Client: The target is a STAS/SEC14 domain-containing protein from Anaerolineae.

Its sequence is: MSVSDLKRQWGLTFYVRSDGTDMYIFEDTRSDTINAWSQIAIQRDLAAAADNRHMVCLYDLRGCSVSPYAVLQGHETIQQTPPNVRQSIAVLIDDNGILRAMQSIIRRLTKPNLQQTILLFTDPANAELWLNQRRIEMDS

The starting 68-residue minibinder is: SKIFFILLAVQNPDDKDDIKYVLKRLGFTEDEAEEIADAKAVGKDAYENEGNEQAAKDVFDYVIKKAQ

This is the structural model for those sequences.
């Protein structure tokens, strides 16, 4: 894997995996880290729009707290995604009992959006399986 | 999806003021944000202290319905 695609800024590591997945690894969610993520994500969205490509993303937030800024800037950034960009985003977070209750509810209430879907996972294997299913569904 | 970010905000942190701040920035009133943060605390207590996953799900489902 080429290191020329690797970016490390503040608490963020970004690279594109060999399977084309945009990989974001967070050490923290302080504002500088989230701003770095937002700038990269917007760039990647624009590139995908130009290529008419389905974006597959994996965000690894395990081991860090999700700050209020991360939620608000995350919402703002996702709203800026061009409407013709198809995205499948898996977000890895630490497991806990409250989260499992919330995940069940989120999945029941989240209607599939062929252009943009974001799901929470606590098991990396389940995140990878879902992303693979999205590739099959969206790239056919 | 606004619902996804609302649920993310109430999952973490446990600080009631932080939860309310984010909810108000997402368009909830002070009273709505207070009610949602209080419901989260009830659901967390039911799950962690009583082991009642269904009660926790019912409380969070109520919060989501109010957010719609």
């Amino acid at each position: 894997m080429s290191v020329s695609d690797l970016k490390r800024q503040w608490g963020l590591t970004f690279y594109v995996r060999s399977d084309g997945t945009d990989m974001y690894i967070f050490e923290d969610t302080r504002s500088d880290t989230i701003n770095a993520w937002s700038q990269i994500a917007i760039q990647r969205d624009l590139a995908a729009a130009a290529d008419n490509r389905h974006m597959v993303c994996l965000y690894d937030l395990r081991g860090c707290s999700v700050s209020p800024y991360a939620v608000l800037q995350g919402h703002e950034t996702i709203q800026q995604t061009p409407p013709n960009v198809r995205q499948s985003i898996a977000v890895l977070i630490d497991d806990n009992g409250i989260l499992r209750a919330m995940q069940s509810i989120i999945r029941r209430l989240t209607k599939p959006n062929l252009q943009q879907t974001i799901l929470l996972f606590t098991d990396p294997a389940n995140a990878e399986l879902w992303l693979n299913q999205r590739r099959i569904e969206m790239d056919s | 999806s606004k619902i996804f970010f609302i649920l993310l905000a109430v999952q973490n942190p446990d600080d009631k003021d932080d939860i309310k701040y984010v909810l108000k920035r997402l368009g909830f009133t002070e009273d709505e944000a207070e009610e949602i943060a209080d419901a989260k605390a009830v659901g967390k207590d039911a799950y962690e202290n009583e082991g009642n996953e269904q009660a926790a799900k019912d409380v969070f489902d109520y919060v989501i319905k109010k957010a719609q």

Consultant: Every structure and binding effect described here comes from computational prediction, not laboratory measurement.

Client: Would A56M in the binder tighten or loosen the grip on the target?

Consultant: Tighten it greatly, the predictions say. The starting design has no reliable placement on the target, whereas this candidate docks with Met56, in helix 4, against the target's Ile98. Methionine's long, flexible side chain probably reaches a hydrophobic surface that alanine cannot. This candidate becomes the parent, the design that further mutations are made on and compared with.

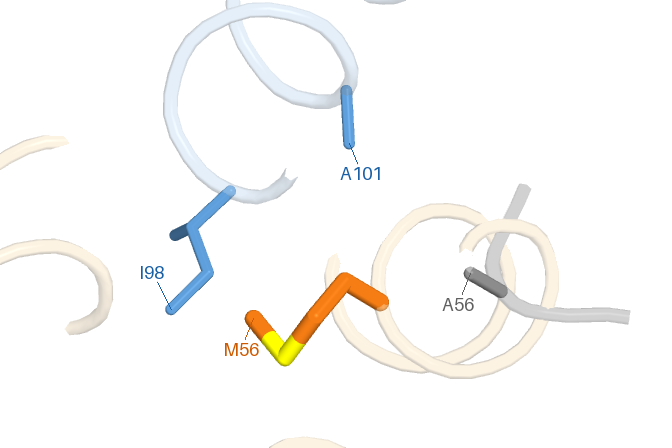
A56M beside the target's Ile98 and Ala101, with the old side chain gray, the new one orange and target residues blue. These views use one predicted model apiece and draw its polar contacts as dashes; only those that persist from model to model count as bonds in the text.

Client: Say whether K57Y raises binding.

Consultant: It doesn't; predicted binding is flat. In binder helix 4, Lys57 rests on the target's Ala101, and tyrosine reaches Ser104 as well. The binder's Phe60 also picks up target Ile98, but its Glu53 loses a salt bridge to target Arg100. The gains and the loss may cancel, and the parent stays.

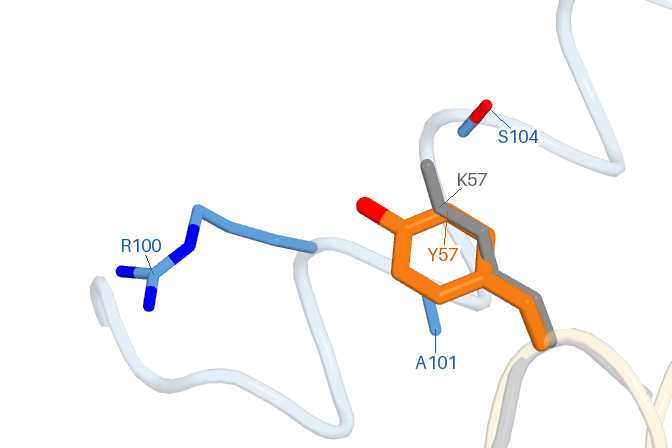
K57Y with the target's Arg100, Ala101 and Ser104.

Client: Which direction does affinity move with L7K?

Consultant: Sharply downward, as modelled. Leu7, in binder helix 1, lies against the target's Met102 and Ile106, and with lysine there the binder has no dependable docking position. Burying a charge against those nonpolar side chains is probably too costly, so Leu7 is kept.

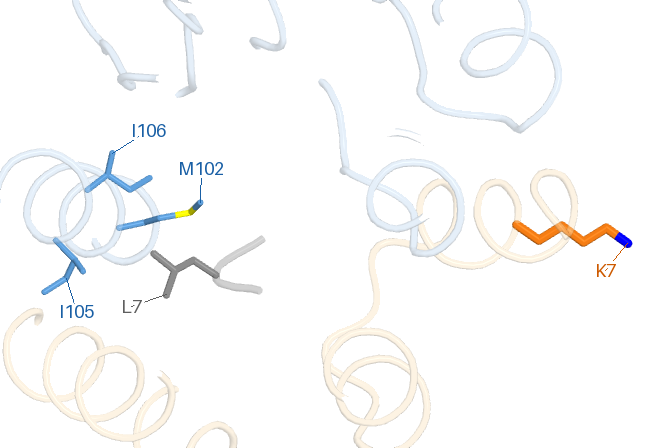
L7K laid onto the parent's pose, near the target's Met102, Ile105 and Ile106.

Client: Suppose someone swapped in F5N/I64M. Would that be an upgrade?

Consultant: No, a large predicted downgrade, and it is set aside. The parent's Phe5, in helix 1, covers the target's Val71, Gly74, His75 and Ile78, while its Ile64, in helix 4, meets target Ile105 and Leu109. The candidate has no trustworthy bound arrangement. Trading a broad ring for a small polar amide is a plausible cause, but the two mutations cannot be separated here.

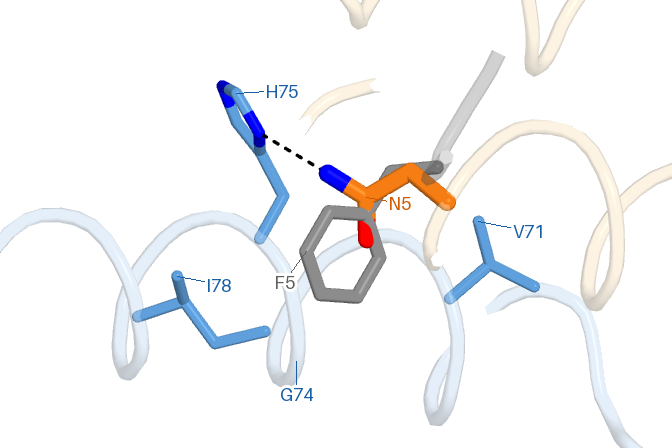
F5N facing the target's Val71, Gly74, His75 and Ile78.

Client: Does Y47V sacrifice binding strength?

Consultant: No, computed strength improves. Tyr47, in binder helix 3, touches the target's Gly97 and Ile98 and hydrogen-bonds to the Gly97 backbone. Valine gives up that bond but still touches both residues. Meanwhile, binder Glu53 gains packing against target Arg100, and binder Met56 against target Ala101. The smaller side chain may let helix 4 settle closer. Y47V joins A56M in the parent.

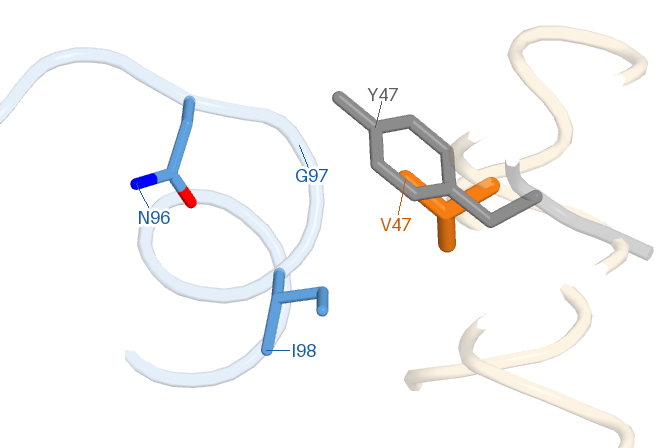
Y47V next to the target's Asn96, Gly97 and Ile98.

Client: Would P13L tighten or loosen the grip?

Consultant: Loosen it, by prediction, so the parent is unchanged. Pro13, in a binder loop, has no lasting contact with the target, while leucine reaches the target's Ser67 and Pro68. Binder Leu8 gains target Val71, and binder Leu7 loses target Met102. These contacts don't readily explain the decline, though losing proline's rigidity could matter.

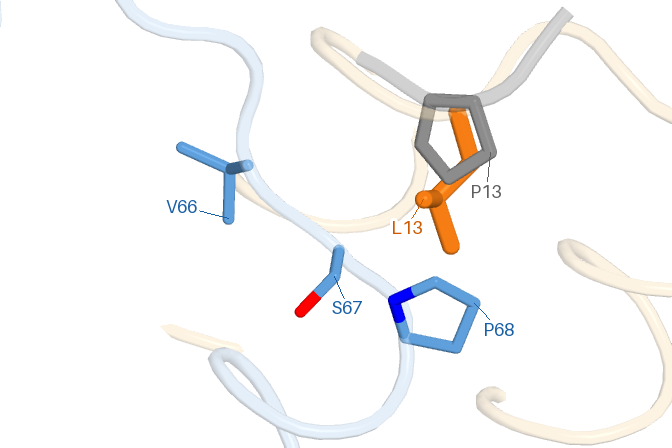
P13L alongside the target's Val66, Ser67 and Pro68.

Client: Tell me whether A9L/Y21W raises binding.

Consultant: It doesn't; it lowers predicted binding a great deal. Ala9, in binder helix 1, only grazes the target's Val71, and leucine presses against it. In binder helix 2, tryptophan meets the target's Leu72 just as Tyr21 does. Both replacements add bulk against neighboring target residues, so crowding is possible, but neither can be singled out. Neither is kept.

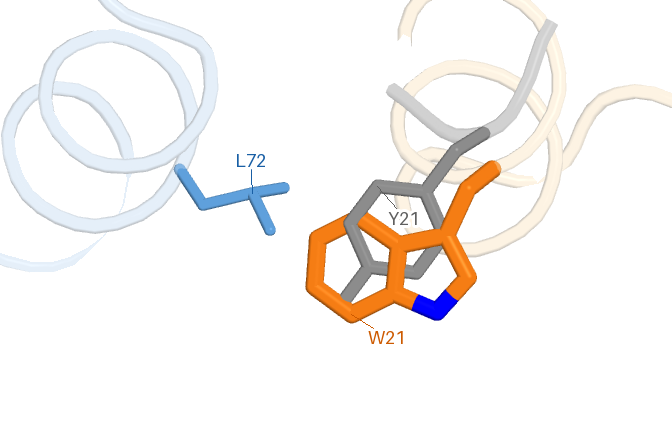
Y21W beside the target's Leu72.

Client: Which way does affinity go with K2T?

Consultant: Far downward in the prediction. Lys2, early in binder helix 1, lies along the target's His75. Threonine makes no consistent contact, and the binder shifts its position on the target. A short, branched side chain may lack the reach to hold this end in place. Lys2 stays.

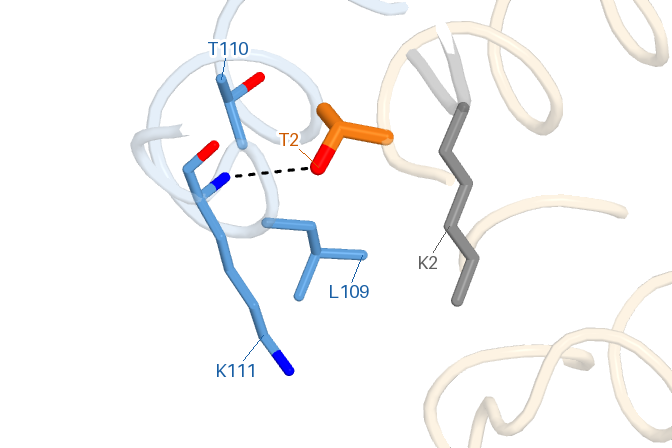
K2T with the old binder laid onto the new pose, showing the target's Leu109, Thr110 and Lys111.

Client: Suppose Q11A/P13L went in. Is that an upgrade for binding?

Consultant: Yes, a predicted upgrade, and both mutations enter the parent. Gln11, in binder helix 1, touches the target's Leu99 and Met102, while alanine keeps only Met102. Binder Leu13 again reaches target Ser67 and Pro68. The binder's Leu8 and Ala9 gain target Val71, as its Leu7 eases away from target Met102 and Ile106.

Since P13L alone does worse on the same parent, Q11A makes the difference, at least with Leu13 present. Removing a polar amide from a hydrophobic patch may let helix 1 seat more comfortably.

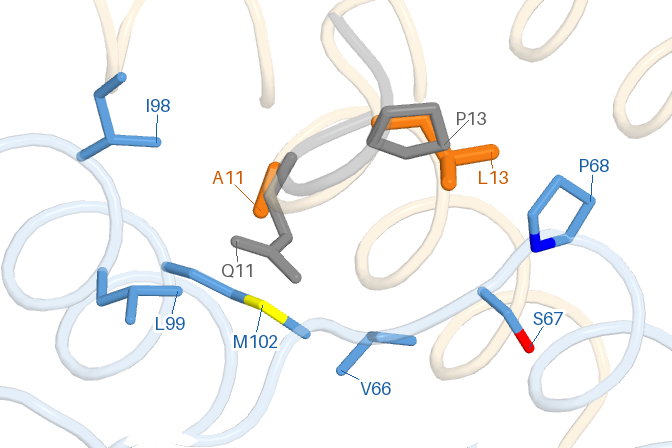
Q11A/P13L with the target's Val66, Ser67, Pro68, Ile98, Leu99 and Met102.

Client: Does Y21F cost any binding strength?

Consultant: No, modelled strength is preserved. Either ring at binder position 21 leans on the target's Leu72, which suggests that the tyrosine hydroxyl contributes little. With no clear gain, the parent keeps Tyr21.

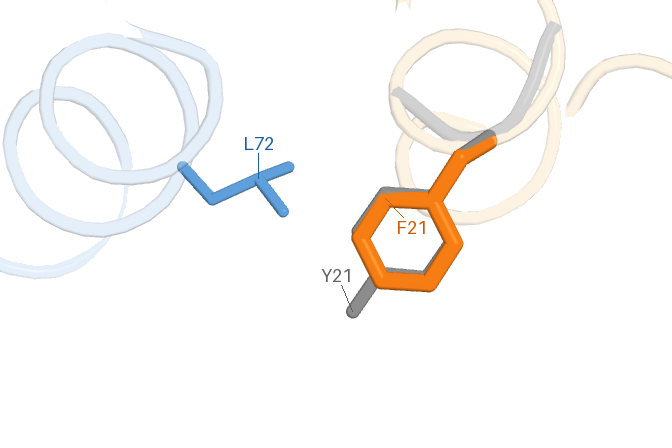
Y21F next to the target's Leu72.

Client: Would L7V tighten the hold or loosen it?

Consultant: Neither, according to the prediction. In the current parent, Leu7 only brushes the target's Met102, Ile105, Ile106 and Leu109. Valine settles against Ile106, while binder Phe4 loses target Met102. Taken with L7K on an earlier parent, this suggests that the site tolerates a smaller nonpolar residue much better than a charge. Leu7 remains.

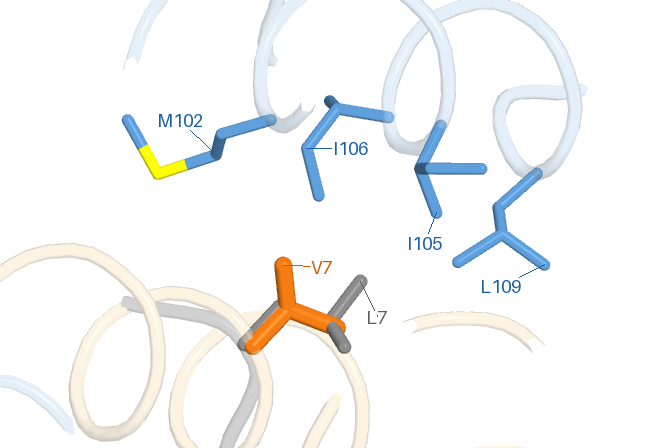
L7V among the target's Met102, Ile105, Ile106 and Leu109.

Client: Say whether F5L/F60I raises binding.

Consultant: It doesn't; computed binding falls steeply, and the pair is dropped. At binder position 5, leucine retains the target's Gly74 and His75 but loses Val71 and Ile78. In binder helix 4, isoleucine meets target Ala101, Met102 and Ile105, as Phe60 does. The lost contacts cast suspicion on position 5, where leucine may be too small to span the patch, but neither mutation appears alone.

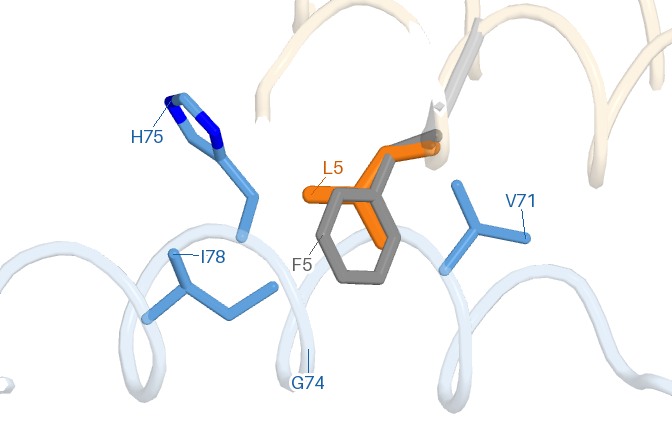
F5L opposite the target's Val71, Gly74, His75 and Ile78.

Client: Where does affinity move with I19L/K57I?

Consultant: Nowhere; it is expected to stay put. Position 19, in binder helix 2, has no persistent target contact with either side chain. At binder position 57, isoleucine touches the target's Ala101 and Ile105, as lysine does in this parent. Lysine's hydrocarbon stem probably supplies enough packing already, and the parent stands.

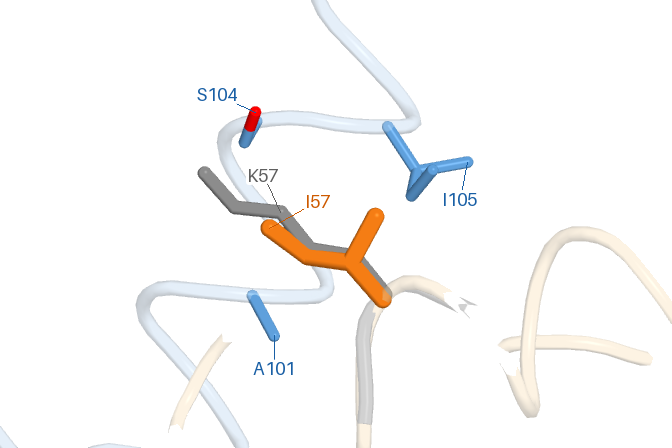
K57I near the target's Ala101, Ser104 and Ile105.

Client: If someone swapped in R25G, would that be an upgrade?

Consultant: No, more of a wash in predicted binding. Arg25, in binder helix 2, rests against the target's Leu72, which glycine hardly reaches. Elsewhere, binder Leu7 regains target Met102. The arginine contact seems dispensable, perhaps because other helix 2 residues also cover Leu72. The mutation is not carried forward.

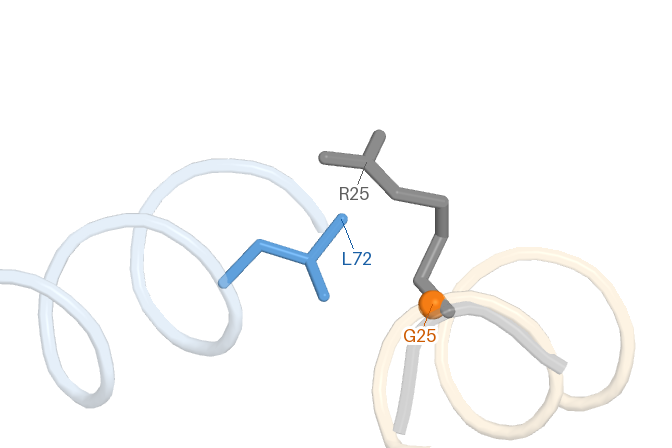
R25G with the target's Leu72.

Client: Does K2Q sacrifice binding strength?

Consultant: No, strength is predicted to hold, and the parent keeps Lys2. Glutamine lies against the target's His75 just as lysine does. Set beside K2T, this suggests that a long, flexible side chain matters more here than a positive charge.

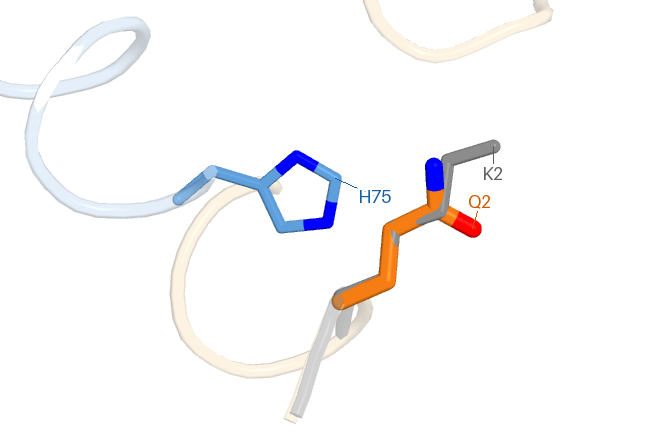
K2Q beside the target's His75.

Client: Would A11V/V47H tighten or loosen the grip?

Consultant: Loosen it considerably, as computed. Binder Val11 adds the target's Ile98 and Leu99 to alanine's contact with Met102, while binder His47 keeps target Ile98 but loses Gly97. The binder's Leu7 regains target Met102, but its Ala9 leaves target Val71, and its Glu53 loses packing against target Gly97 and Arg100. Valine may wedge helix 1 out of place, or the larger, more polar histidine may unsettle its surroundings. The blame cannot be divided, and neither is retained.

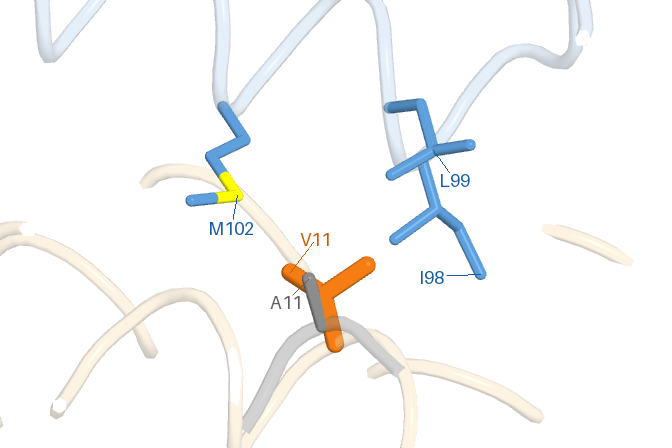
A11V facing the target's Ile98, Leu99 and Met102.

Client: Tell me whether S1M/D18T raises binding.

Consultant: It doesn't; modelled binding is level. Ser1, at the binder's tip, skims the target's Ile78 and Gln116, while methionine engages both and adds Ile118. In binder helix 2, threonine meets target Pro68 as Asp18 does. Binder Leu7 regains target Met102, but the binder's Ala11, Leu13 and Tyr21 lose target Met102, Ser67 and Leu72, respectively. Those losses may offset the new packing, and the parent stays.

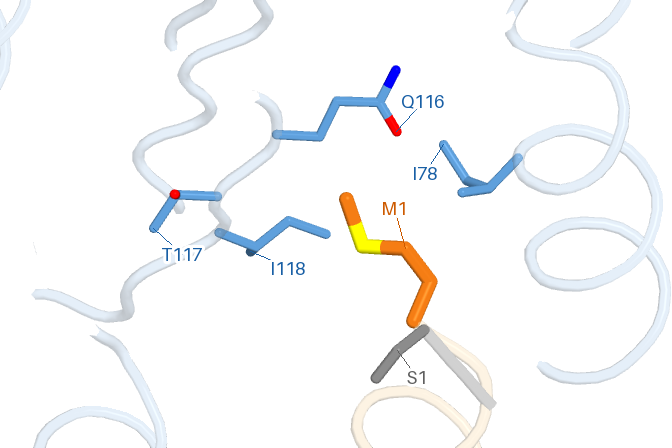
S1M with the target's Ile78, Gln116, Thr117 and Ile118.

Client: Which design comes out best overall?

Consultant: The one carrying Q11A/P13L/Y47V/A56M. It is predicted to bind far better than the start, with a confidently modelled interface.

Its sequence is: SKIFFILLAVANLDDKDDIKYVLKRLGFTEDEAEEIADAKAVGKDAVENEGNEQAMKDVFDYVIKKAQ

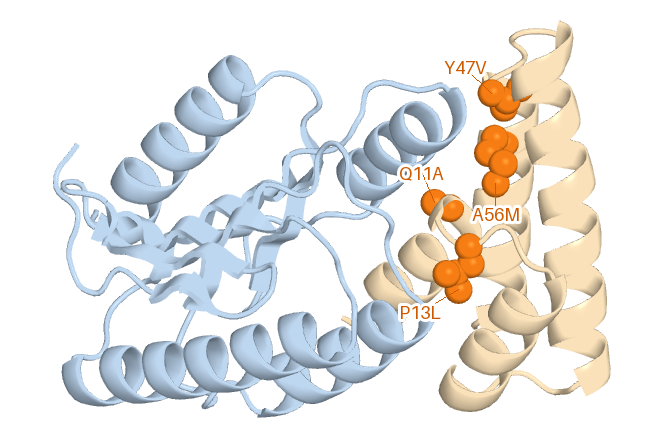
The whole final complex, with the target pale blue, the binder pale orange and the side chains that differ from the start as orange spheres.

Client: What does this target want from a binder?

Consultant: The predictions favor well-fitted nonpolar side chains over two helical stretches of the target. On the stretch from Pro68 to Ile78, binder Phe5 spans target Val71, Gly74, His75 and Ile78, while binder Tyr21, Val22 and Leu26 gather around target Leu72. Binder position 2 suits a long side chain, lysine or glutamine, that reaches target His75.

On the stretch from Gly97 to Leu109, they favor methionine at binder position 56, the clearest single gain, and a compact valine at 47, both against target Ile98. Binder Phe4 and Phe60 cover the area around target Met102, where a small alanine at binder position 11 does well alongside Leu13. Salt bridges flank this patch, from binder Glu53 to target Arg100 and from binder Asp61 to target Arg108. Binder positions 25 and 57 appear forgiving.

The predictions disfavor lysine at binder position 7, threonine at 2, and Leu13 while Gln11 remains. With less certainty, since the mutations come in pairs, they also warn against replacing the binder's Phe5 and Phe60 or adding bulk at its positions 9, 11, 21 and 47. Extra contacts alone are a poor guide, because several candidates gain them with no improvement in predicted binding.